# Editing a minibinder against peptidyl-prolyl cis-trans isomerase

The target is a peptidyl-prolyl cis-trans isomerase.

Target sequence: MKVATIKTNRGDIRVELFEDKVPKTVANFEKLAGDGFYDGLKFHRVIDDFMVQTGCPHGTGTGDAGYKFDDEFHPDLKHDGPGVLSMANAGPNTNGSQFFITHVETSWLDGKHSVFGKVLGEGQEVVDAIKQGDVMEKVSVGEE

Starting binder sequence: DEEEIEELIEKLEDLIDEVIKNKSFSEKQTKSIVEFALDEIETKDEDDISFAIYILEGFLEENQ

In silico complex, binder last:
């Protein structure tokens, strides 16, 4: 099982990454994490009862990576509750580095935003405590 | 580009009006989605505003 650890100033969020179902999206996240791209980035948007958004160093998702990539959907992966990791975008096939983690079910996003992970264990308590301006201090990816 | 950003803002403002006018949405959902959209407008960032447009378009499509 591929697992990301997002260390924040509020605590750690462990995330299962759905590599088997959405390999391109997970590979992008893993590459950015391994390059240190996410380290020190803020949760620049936090909307209660919706989601927390991060992964943008300058308010853009595409400037630093130099590329966009296509949506990757899997029928078993839906915005069906809290703790869903999904890609922010600027419309179809515009994925970059930005992603969000849900507070609640956001099923209207199904088929529009690529779901690629879920929060494990008690990590949702950390997600729910995140405030705008909080920081991902370190993002690492490993097995298990 | 200021012209592209202003066009996107106008479109997003129209979508916000549609969400507010549609009484089939819960008050809580409307509040969260409108707050999100207004916050993205304040960034003046093309990608942030486009994200909000796409989110609101999906929200309206799902709920007619």
């Amino acid at each position: 099982m591929k697992v990301a650890t997002i260390k924040t100033n509020r605590g750690d969020i462990r995330v299962e990454l759905f590599e088997d179902k959405v390999p391109k999206t997970v590979a992008n996240f893993e590459k950015l994490a391994g390059d240190g791209f996410y380290d020190g980035l803020k949760f620049h948007r936090v909307i209660d009862d919706f989601m927390v958004q991060t992964g943008c160093p300058h308010g853009t998702g595409t400037g630093d990576a130099g590329y966009k990539f296509d949506d990757e959907f899997h029928p078993d992966l839906k915005h069906d509750g809290p703790g869903v990791l999904s890609m922010a975008n600027a419309g179809p096939n515009t994925n970059g580095s930005q992603f969000f983690i849900t507070h609640v079910e956001t099923s209207w996003l199904d088929g529009k935003h690529s779901v690629f992970g879920k929060v494990l264990g008690e990590g949702q308590e950390v997600v729910d405590a995140i405030k705008q301006g909080d920081v991902m201090e370190k993002v690492s990816v490993g097995e298990e | 580009d200021e012209e592209e950003i202003e066009e996107l803002i106008e479109k997003l403002e129209d979508l916000i009006d549609e969400v507010i006018k549609n009484k089939s949405f819960s008050e809580k959902q409307t509040k969260s989605i409108v707050e999100f959209a207004l916050d993205e407008i304040e960034t003046k960032d093309e990608d942030d505003i486009s994200f909000a447009i796409y989110i609101l378009e999906g929200f309206l499509e799902e709920n007619q």

All structures and binding outcomes here are computed rather than measured.

## Round 1: F59L

Phe59, in the binder's third helix, rests against the target's Trp108. With F59L installed, the design is predicted to prove a far inferior binder. No reliable binding pose emerges, so the leucine's contacts are unknown. In this sequence, the aromatic ring may supply packing that the interface cannot spare. The starting sequence remains the working design.

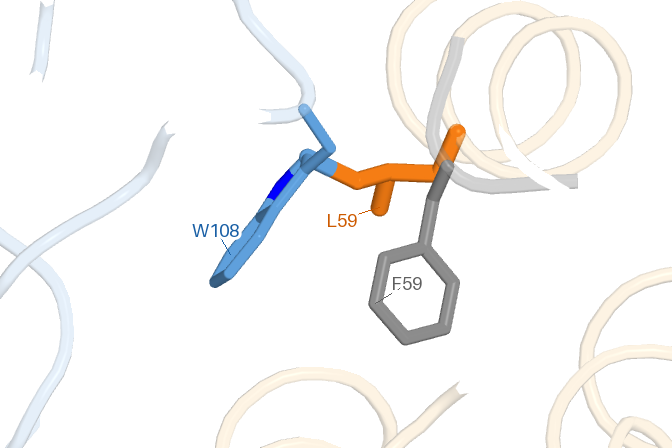
F59L beside target Trp108, with the old side chain in gray, the new one in orange and the target in blue. Only one of the repeated predictions is pictured each time, with dashes for its possible hydrogen bonds; the text counts only contacts that most of the models share.

## Round 2: S32K

Ser32, in the binder's second helix, hydrogen-bonds to the backbone of target Asp48. Should the binder carry S32K, its affinity is expected to fall. Lysine lies against target Asp49 without forming a salt bridge, probably a poor exchange for the lost hydrogen bond. Ser32 stays.

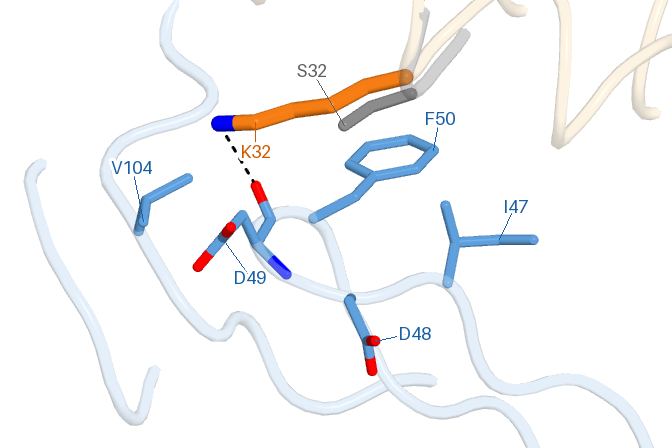
S32K with target Ile47, Asp48, Asp49, Phe50 and Val104.

## Round 3: E35Q/D39F/Y54D

Binder Glu35 and Asp39 touch target Ile47 and Arg45, respectively, while binder Tyr54 spreads across target Asn89, Gly91, Pro92, Lys112 and His113. When you put E35Q/D39F/Y54D into the binder, predicted affinity falls sharply. Its placement becomes uncertain, and the edits are discarded. Replacing a broad ring with a small, charged group is a plausible cause, but the three effects cannot be separated.

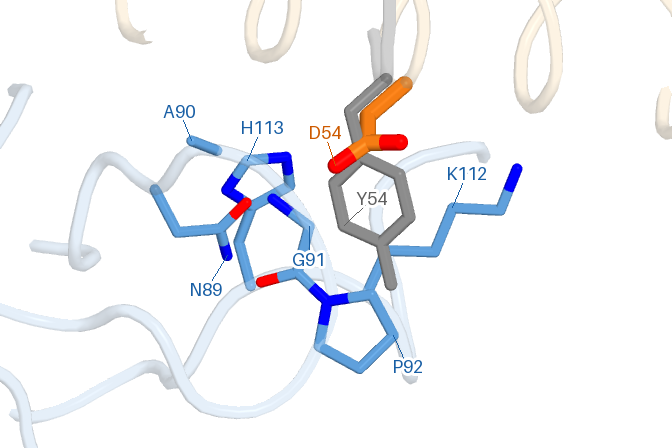
Y54D among target Asn89, Gly91, Pro92, Lys112 and His113.

## Round 4: Q29R

Gln29, in the binder's second helix, only grazes target Trp108. Swapping in Q29R is predicted to make the design a stronger binder. Arginine packs against Trp108 and reaches target Glu105, forming a salt bridge and a hydrogen bond to its backbone. A long side chain with a positive tip seems well suited to these aromatic and acidic neighbors. Q29R joins the working design.

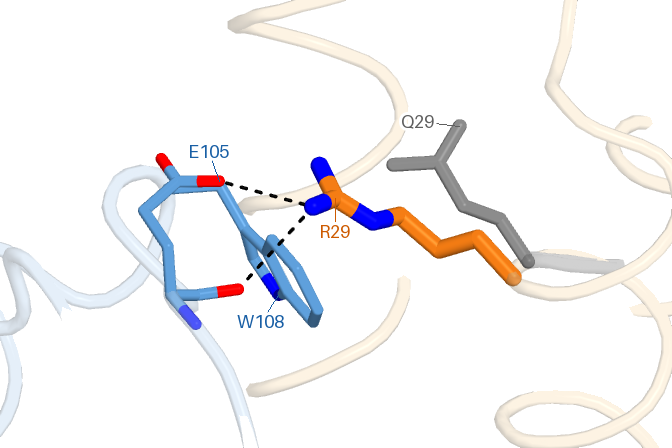
Q29R with target Glu105 and Trp108.

## Round 5: F59L

With Arg29 in place, binder Phe59 still leans on target Trp108. Assuming the binder acquires F59L, the modelled complex will be far less stable. Again there is no dependable pose, which suggests that Arg29 does not by itself make up for the missing ring. Phe59 is retained.

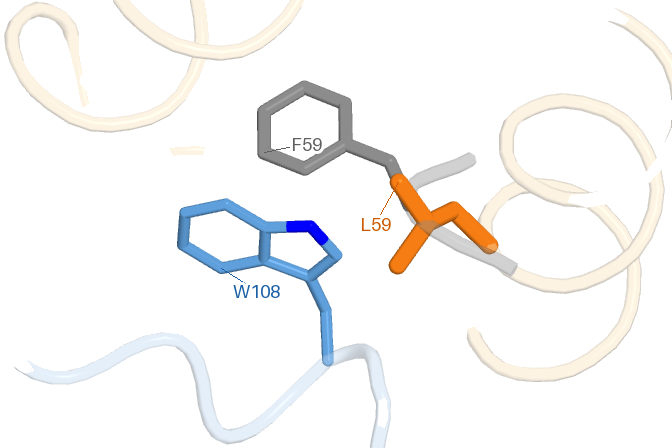
F59L next to target Trp108.

## Round 6: F59W

This edit enlarges the binder ring that meets target Trp108. With F59W installed, the design is expected to prove a roughly equivalent binder. Tryptophan keeps that contact, and elsewhere binder Asp47 gains a salt bridge to target Lys68. The site apparently has room for a larger ring but gains little from it. The working design is unchanged.

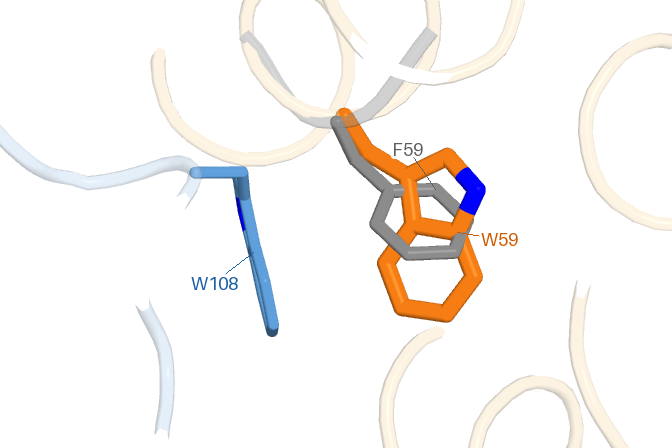
F59W next to target Trp108.

## Round 7: I55V

Ile55, in the binder's third helix, touches target Phe50 and Leu109, and its backbone hydrogen-bonds to target Trp108. Should the binder carry I55V, its computed affinity will hold about steady. Valine, one carbon smaller, retains only the Leu109 contact, so a branched hydrophobic group there may be enough. With no clear gain, Ile55 stays.

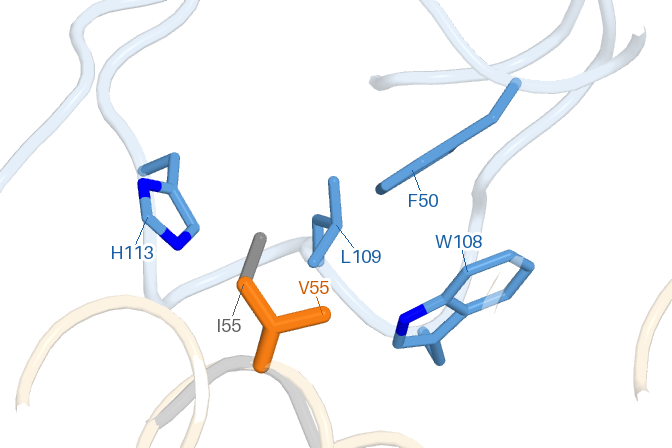
I55V among target Phe50, Trp108, Leu109 and His113.

## Round 8: R29D/D48W/I55Q

Binder Arg29 engages target Glu105 and Trp108, the binder's own Asp48 touches target Gly61, and binder Ile55 meets target Phe50 and Leu109. When you put R29D/D48W/I55Q into the binder, predicted affinity drops steeply. No trustworthy pose remains, and the set is dropped. Each edit could contribute: aspartate may repel Glu105, tryptophan may crowd the Gly61 loop, and glutamine brings a polar group to a hydrophobic patch.

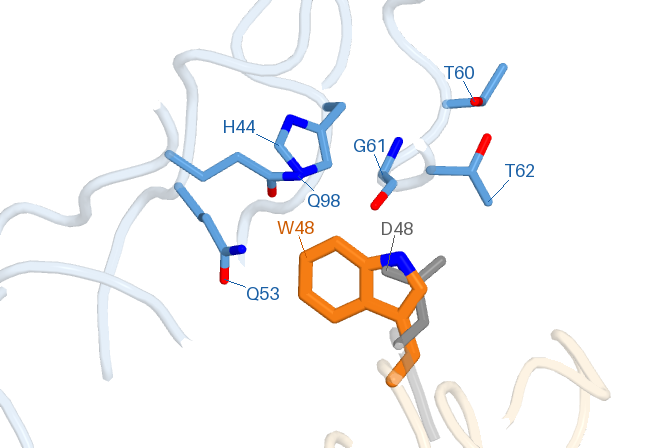
Binder edit D48W with target His44, Gln53, Thr60, Gly61, Thr62 and Gln98.

## Round 9: F36W/I55Y/G58F

Phe36, in the binder's second helix, nestles among target Arg45, Ile47, Phe50 and Met51. Binder Ile55 also meets Phe50, while binder Gly58 skims target Trp108 and Lys112. Swapping in F36W/I55Y/G58F is predicted to leave a much weaker binder. It cannot be placed with confidence. All three edits add bulk and may together overfill the interface, though none can be singled out. None is kept.

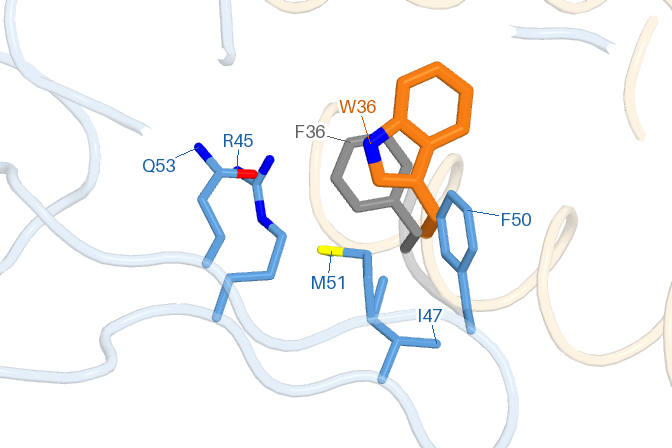
F36W among target Arg45, Ile47, Phe50, Met51 and Gln53.

## Round 10: F51Y

Phe51, in the binder's third helix, sits among target Gln53, Ala88, Asn89 and His113. Assuming the binder acquires F51Y, the complex is expected to be much less stable. One added hydroxyl leaves the pose unresolved. The pocket probably lacks either the room for it or a well-placed hydrogen-bond partner to repay its burial. Phe51 stays.

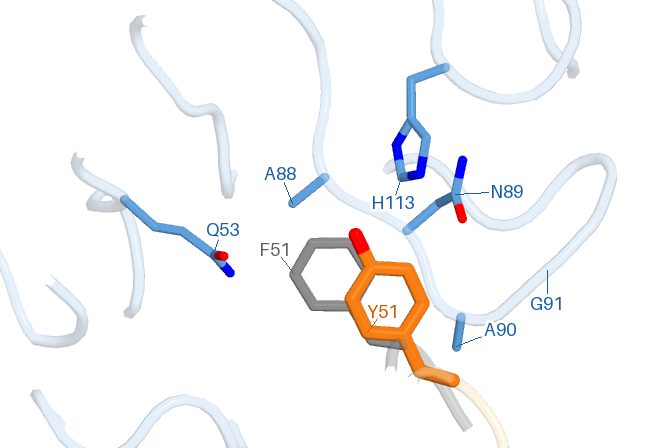
F51Y among target Gln53, Ala88, Asn89 and His113.

## Round 11: E61Y

Glu61, late in the binder's third helix, forms a salt bridge with target Lys112. With E61Y installed, the design is predicted to bind about as well as before. Tyrosine finds no lasting contact, so the lost bridge seems to contribute little, as is common for charge pairs exposed to water. The edit is not adopted.

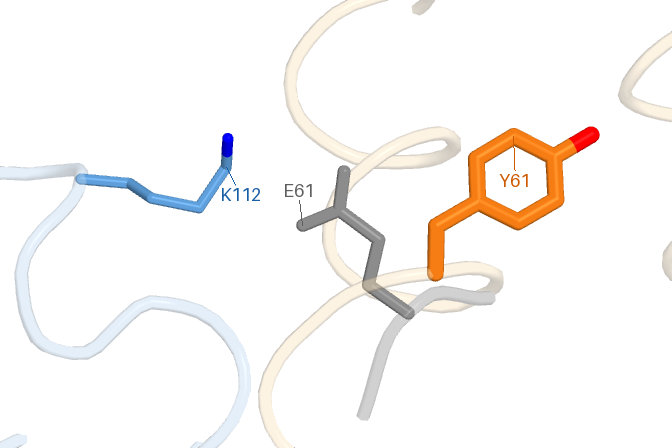
E61Y with target Lys112.

## Round 12: D39I

Asp39, in the binder's second helix, lies against target Arg45 and forms a salt bridge with it. Should the binder carry D39I, its predicted affinity will rise. Isoleucine gives up the bridge but keeps the packing. It may cover the arginine's hydrocarbon stem without the cost of stripping water from a carboxylate, and it also suits a helix better. The working design now carries Q29R/D39I.

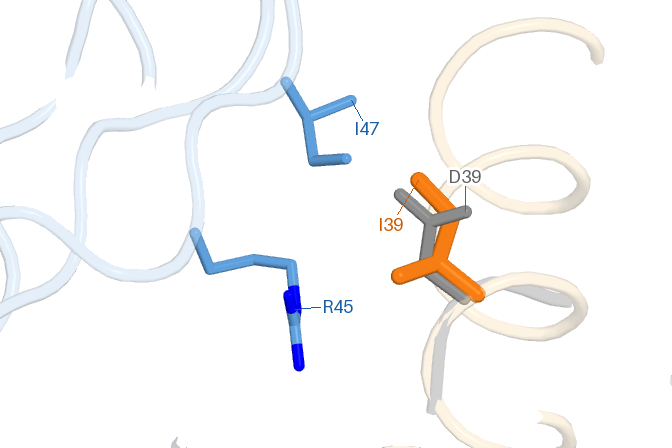
D39I with target Arg45 and Ile47.

## Round 13: I55M

Binder Ile55 now touches target Phe50, Leu109 and His113. When you put I55M into the binder, computed affinity falls. Methionine keeps the first two contacts and trades His113 for target Phe100. Meanwhile, binder Arg29 loses its hydrogen bond to target Glu105, and binder Ile33 parts from target Trp108. The longer side chain may reach deeper at the expense of its neighbors' fit. Ile55 is retained.

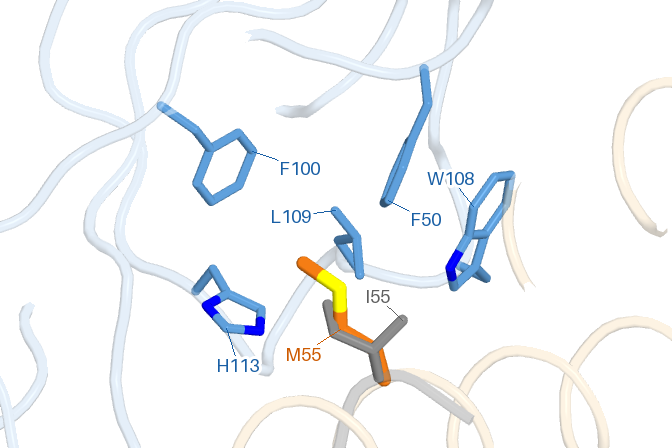
I55M among target Phe50, Phe100, Trp108, Leu109 and His113.

## Round 14: K28R/I39S/I55V

Binder Lys28 forms a salt bridge with target Asp49, binder Ile39 covers target Arg45, and binder Ile55 meets target Phe50, Leu109 and His113. Swapping in K28R/I39S/I55V is expected to leave a weaker binder. Arg28 touches Asp49 without the bridge, Ser39 hydrogen-bonds to Arg45, and Val55 holds only Leu109. Since I55V is tolerated in round 7, the other two edits are likelier causes, though neither is tested alone. All are set aside.

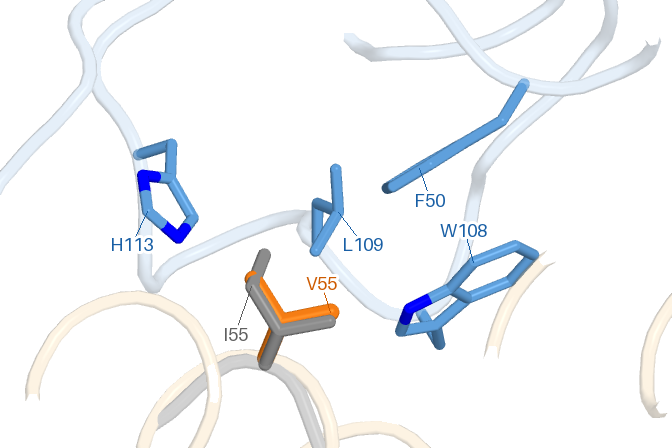
I55V with target Phe50, Trp108, Leu109 and His113.

## Round 15: E40K/G58Q/F59L

Binder Glu40 pairs with the charge of target Arg45, binder Gly58 brushes target Trp108 and Lys112, and binder Phe59 rests on Trp108. Assuming the binder acquires E40K/G58Q/F59L, the modelled complex will be far less stable.

The binder shifts on the target. Lys40 hydrogen-bonds to the backbone of target Asn89, Gln58 has no consistent partner, and Leu59 still meets Trp108. Binder Arg29 and Ser32 exchange their hydrogen bonds to the target's backbone for other contacts. Repulsion between Lys40 and Arg45, or crowding at position 58, could drive the movement. The working design is unchanged.

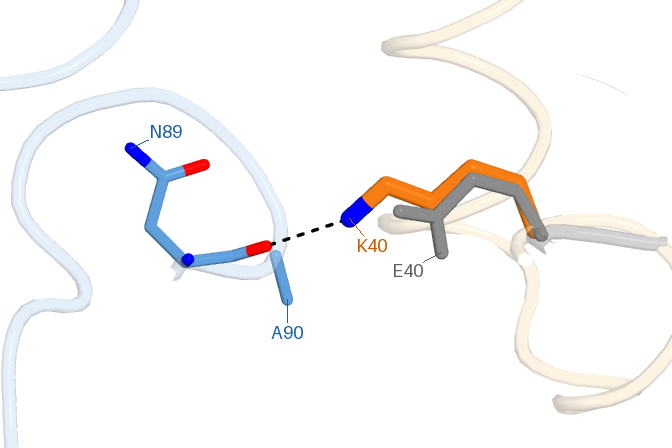
E40K near target Asn89 and Ala90, with the old binder laid onto the new pose.

## Round 16: F59L

Binder Phe59 contacts target Trp108, now in the Q29R/D39I background. With F59L installed, the design is predicted to prove a superior binder. Leucine preserves that contact, while binder Lys28 loses its salt bridge to target Asp49. These contacts do not explain the gain.

The only sequence difference from round 5 is Ile39, which may secure the interface enough for leucine to be useful. The result also points to E40K, G58Q or both as the trouble in round 15. F59L enters the working design.

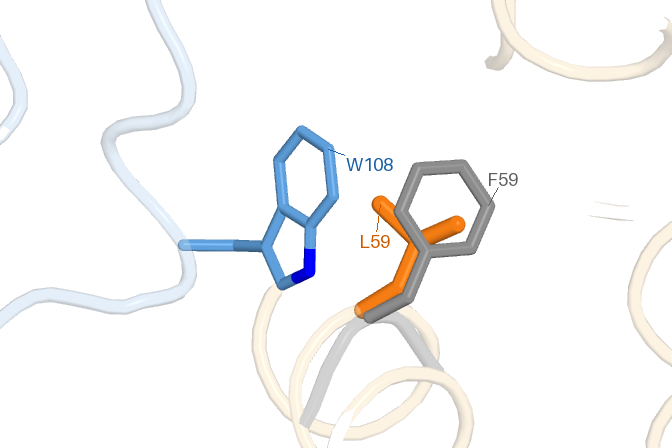
F59L alongside target Trp108.

## Round 17: I33M/E40V/D48A

Binder Ile33 touches target Phe50 and Trp108, binder Glu40 forms a salt bridge with target Arg45, and binder Asp48 lies against target Gly61. Should the binder carry I33M/E40V/D48A, its affinity is expected to rise.

Met33 keeps both aromatic partners, Val40 packs against Arg45, and Ala48 just reaches that arginine. Binder Ile55 gains packing with target Trp108 and loses target His113, while binder Ser32 and Ile39 lose their contacts with target Asp48 and Arg45, respectively. Removing two carboxylates may make the surface easier to bury, but no single edit can be credited. All three are kept.

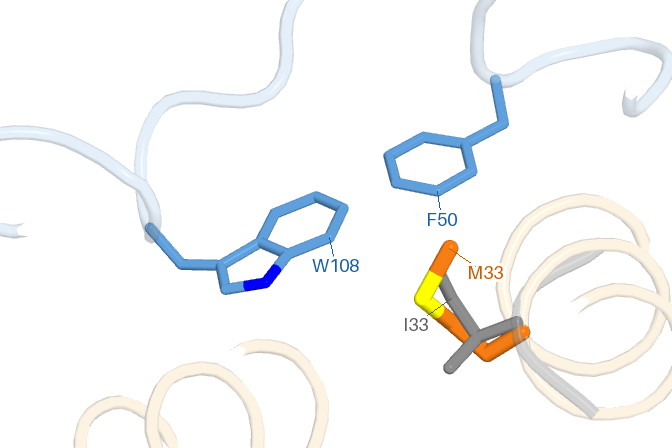
I33M with target Phe50 and Trp108.

## The resulting design and the target's preferences

The best design carries Q29R/I33M/D39I/E40V/D48A/F59L. It is predicted to bind far better than the starting sequence, with a confidently modelled interface.

Final binder sequence: DEEEIEELIEKLEDLIDEVIKNKSFSEKRTKSMVEFALIVIETKDEDAISFAIYILEGLLEENQ

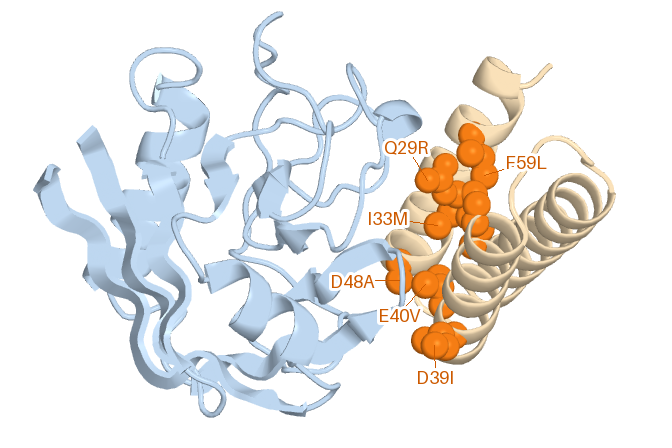
The final complex, with the target in pale blue, the binder in pale orange and the side chains that differ from the start as orange spheres.

The predictions favor a largely hydrophobic face built from the binder's second and third helices. Phe36 lies against the target's Arg45 to Met51 stretch, Phe51 fills the pocket by target Gln53 and His113, and Tyr54 covers the loop around target Gly91. Of these, only Phe51 is tested alone, and even tyrosine is strongly disfavored there. Binder position 55 prefers isoleucine or valine to methionine.

Around target Trp108, the predictions favor arginine at binder position 29, where it also reaches target Glu105, and hydrophobic side chains at 33 and 59. The choice at 59 depends on context: leucine is harmful with Asp39 and helpful with Ile39. Near target Arg45, nonpolar residues can replace acidic ones, as isoleucine at 39 does alone and valine at 40 does in combination. The salt bridge from binder Glu61 appears dispensable.

The edits to avoid are lysine at binder position 32, tyrosine at 51 and methionine at 55. Combined edits also argue, less firmly, against an acid at 29 or 54, lysine at 40, and added bulk across 36, 55 and 58.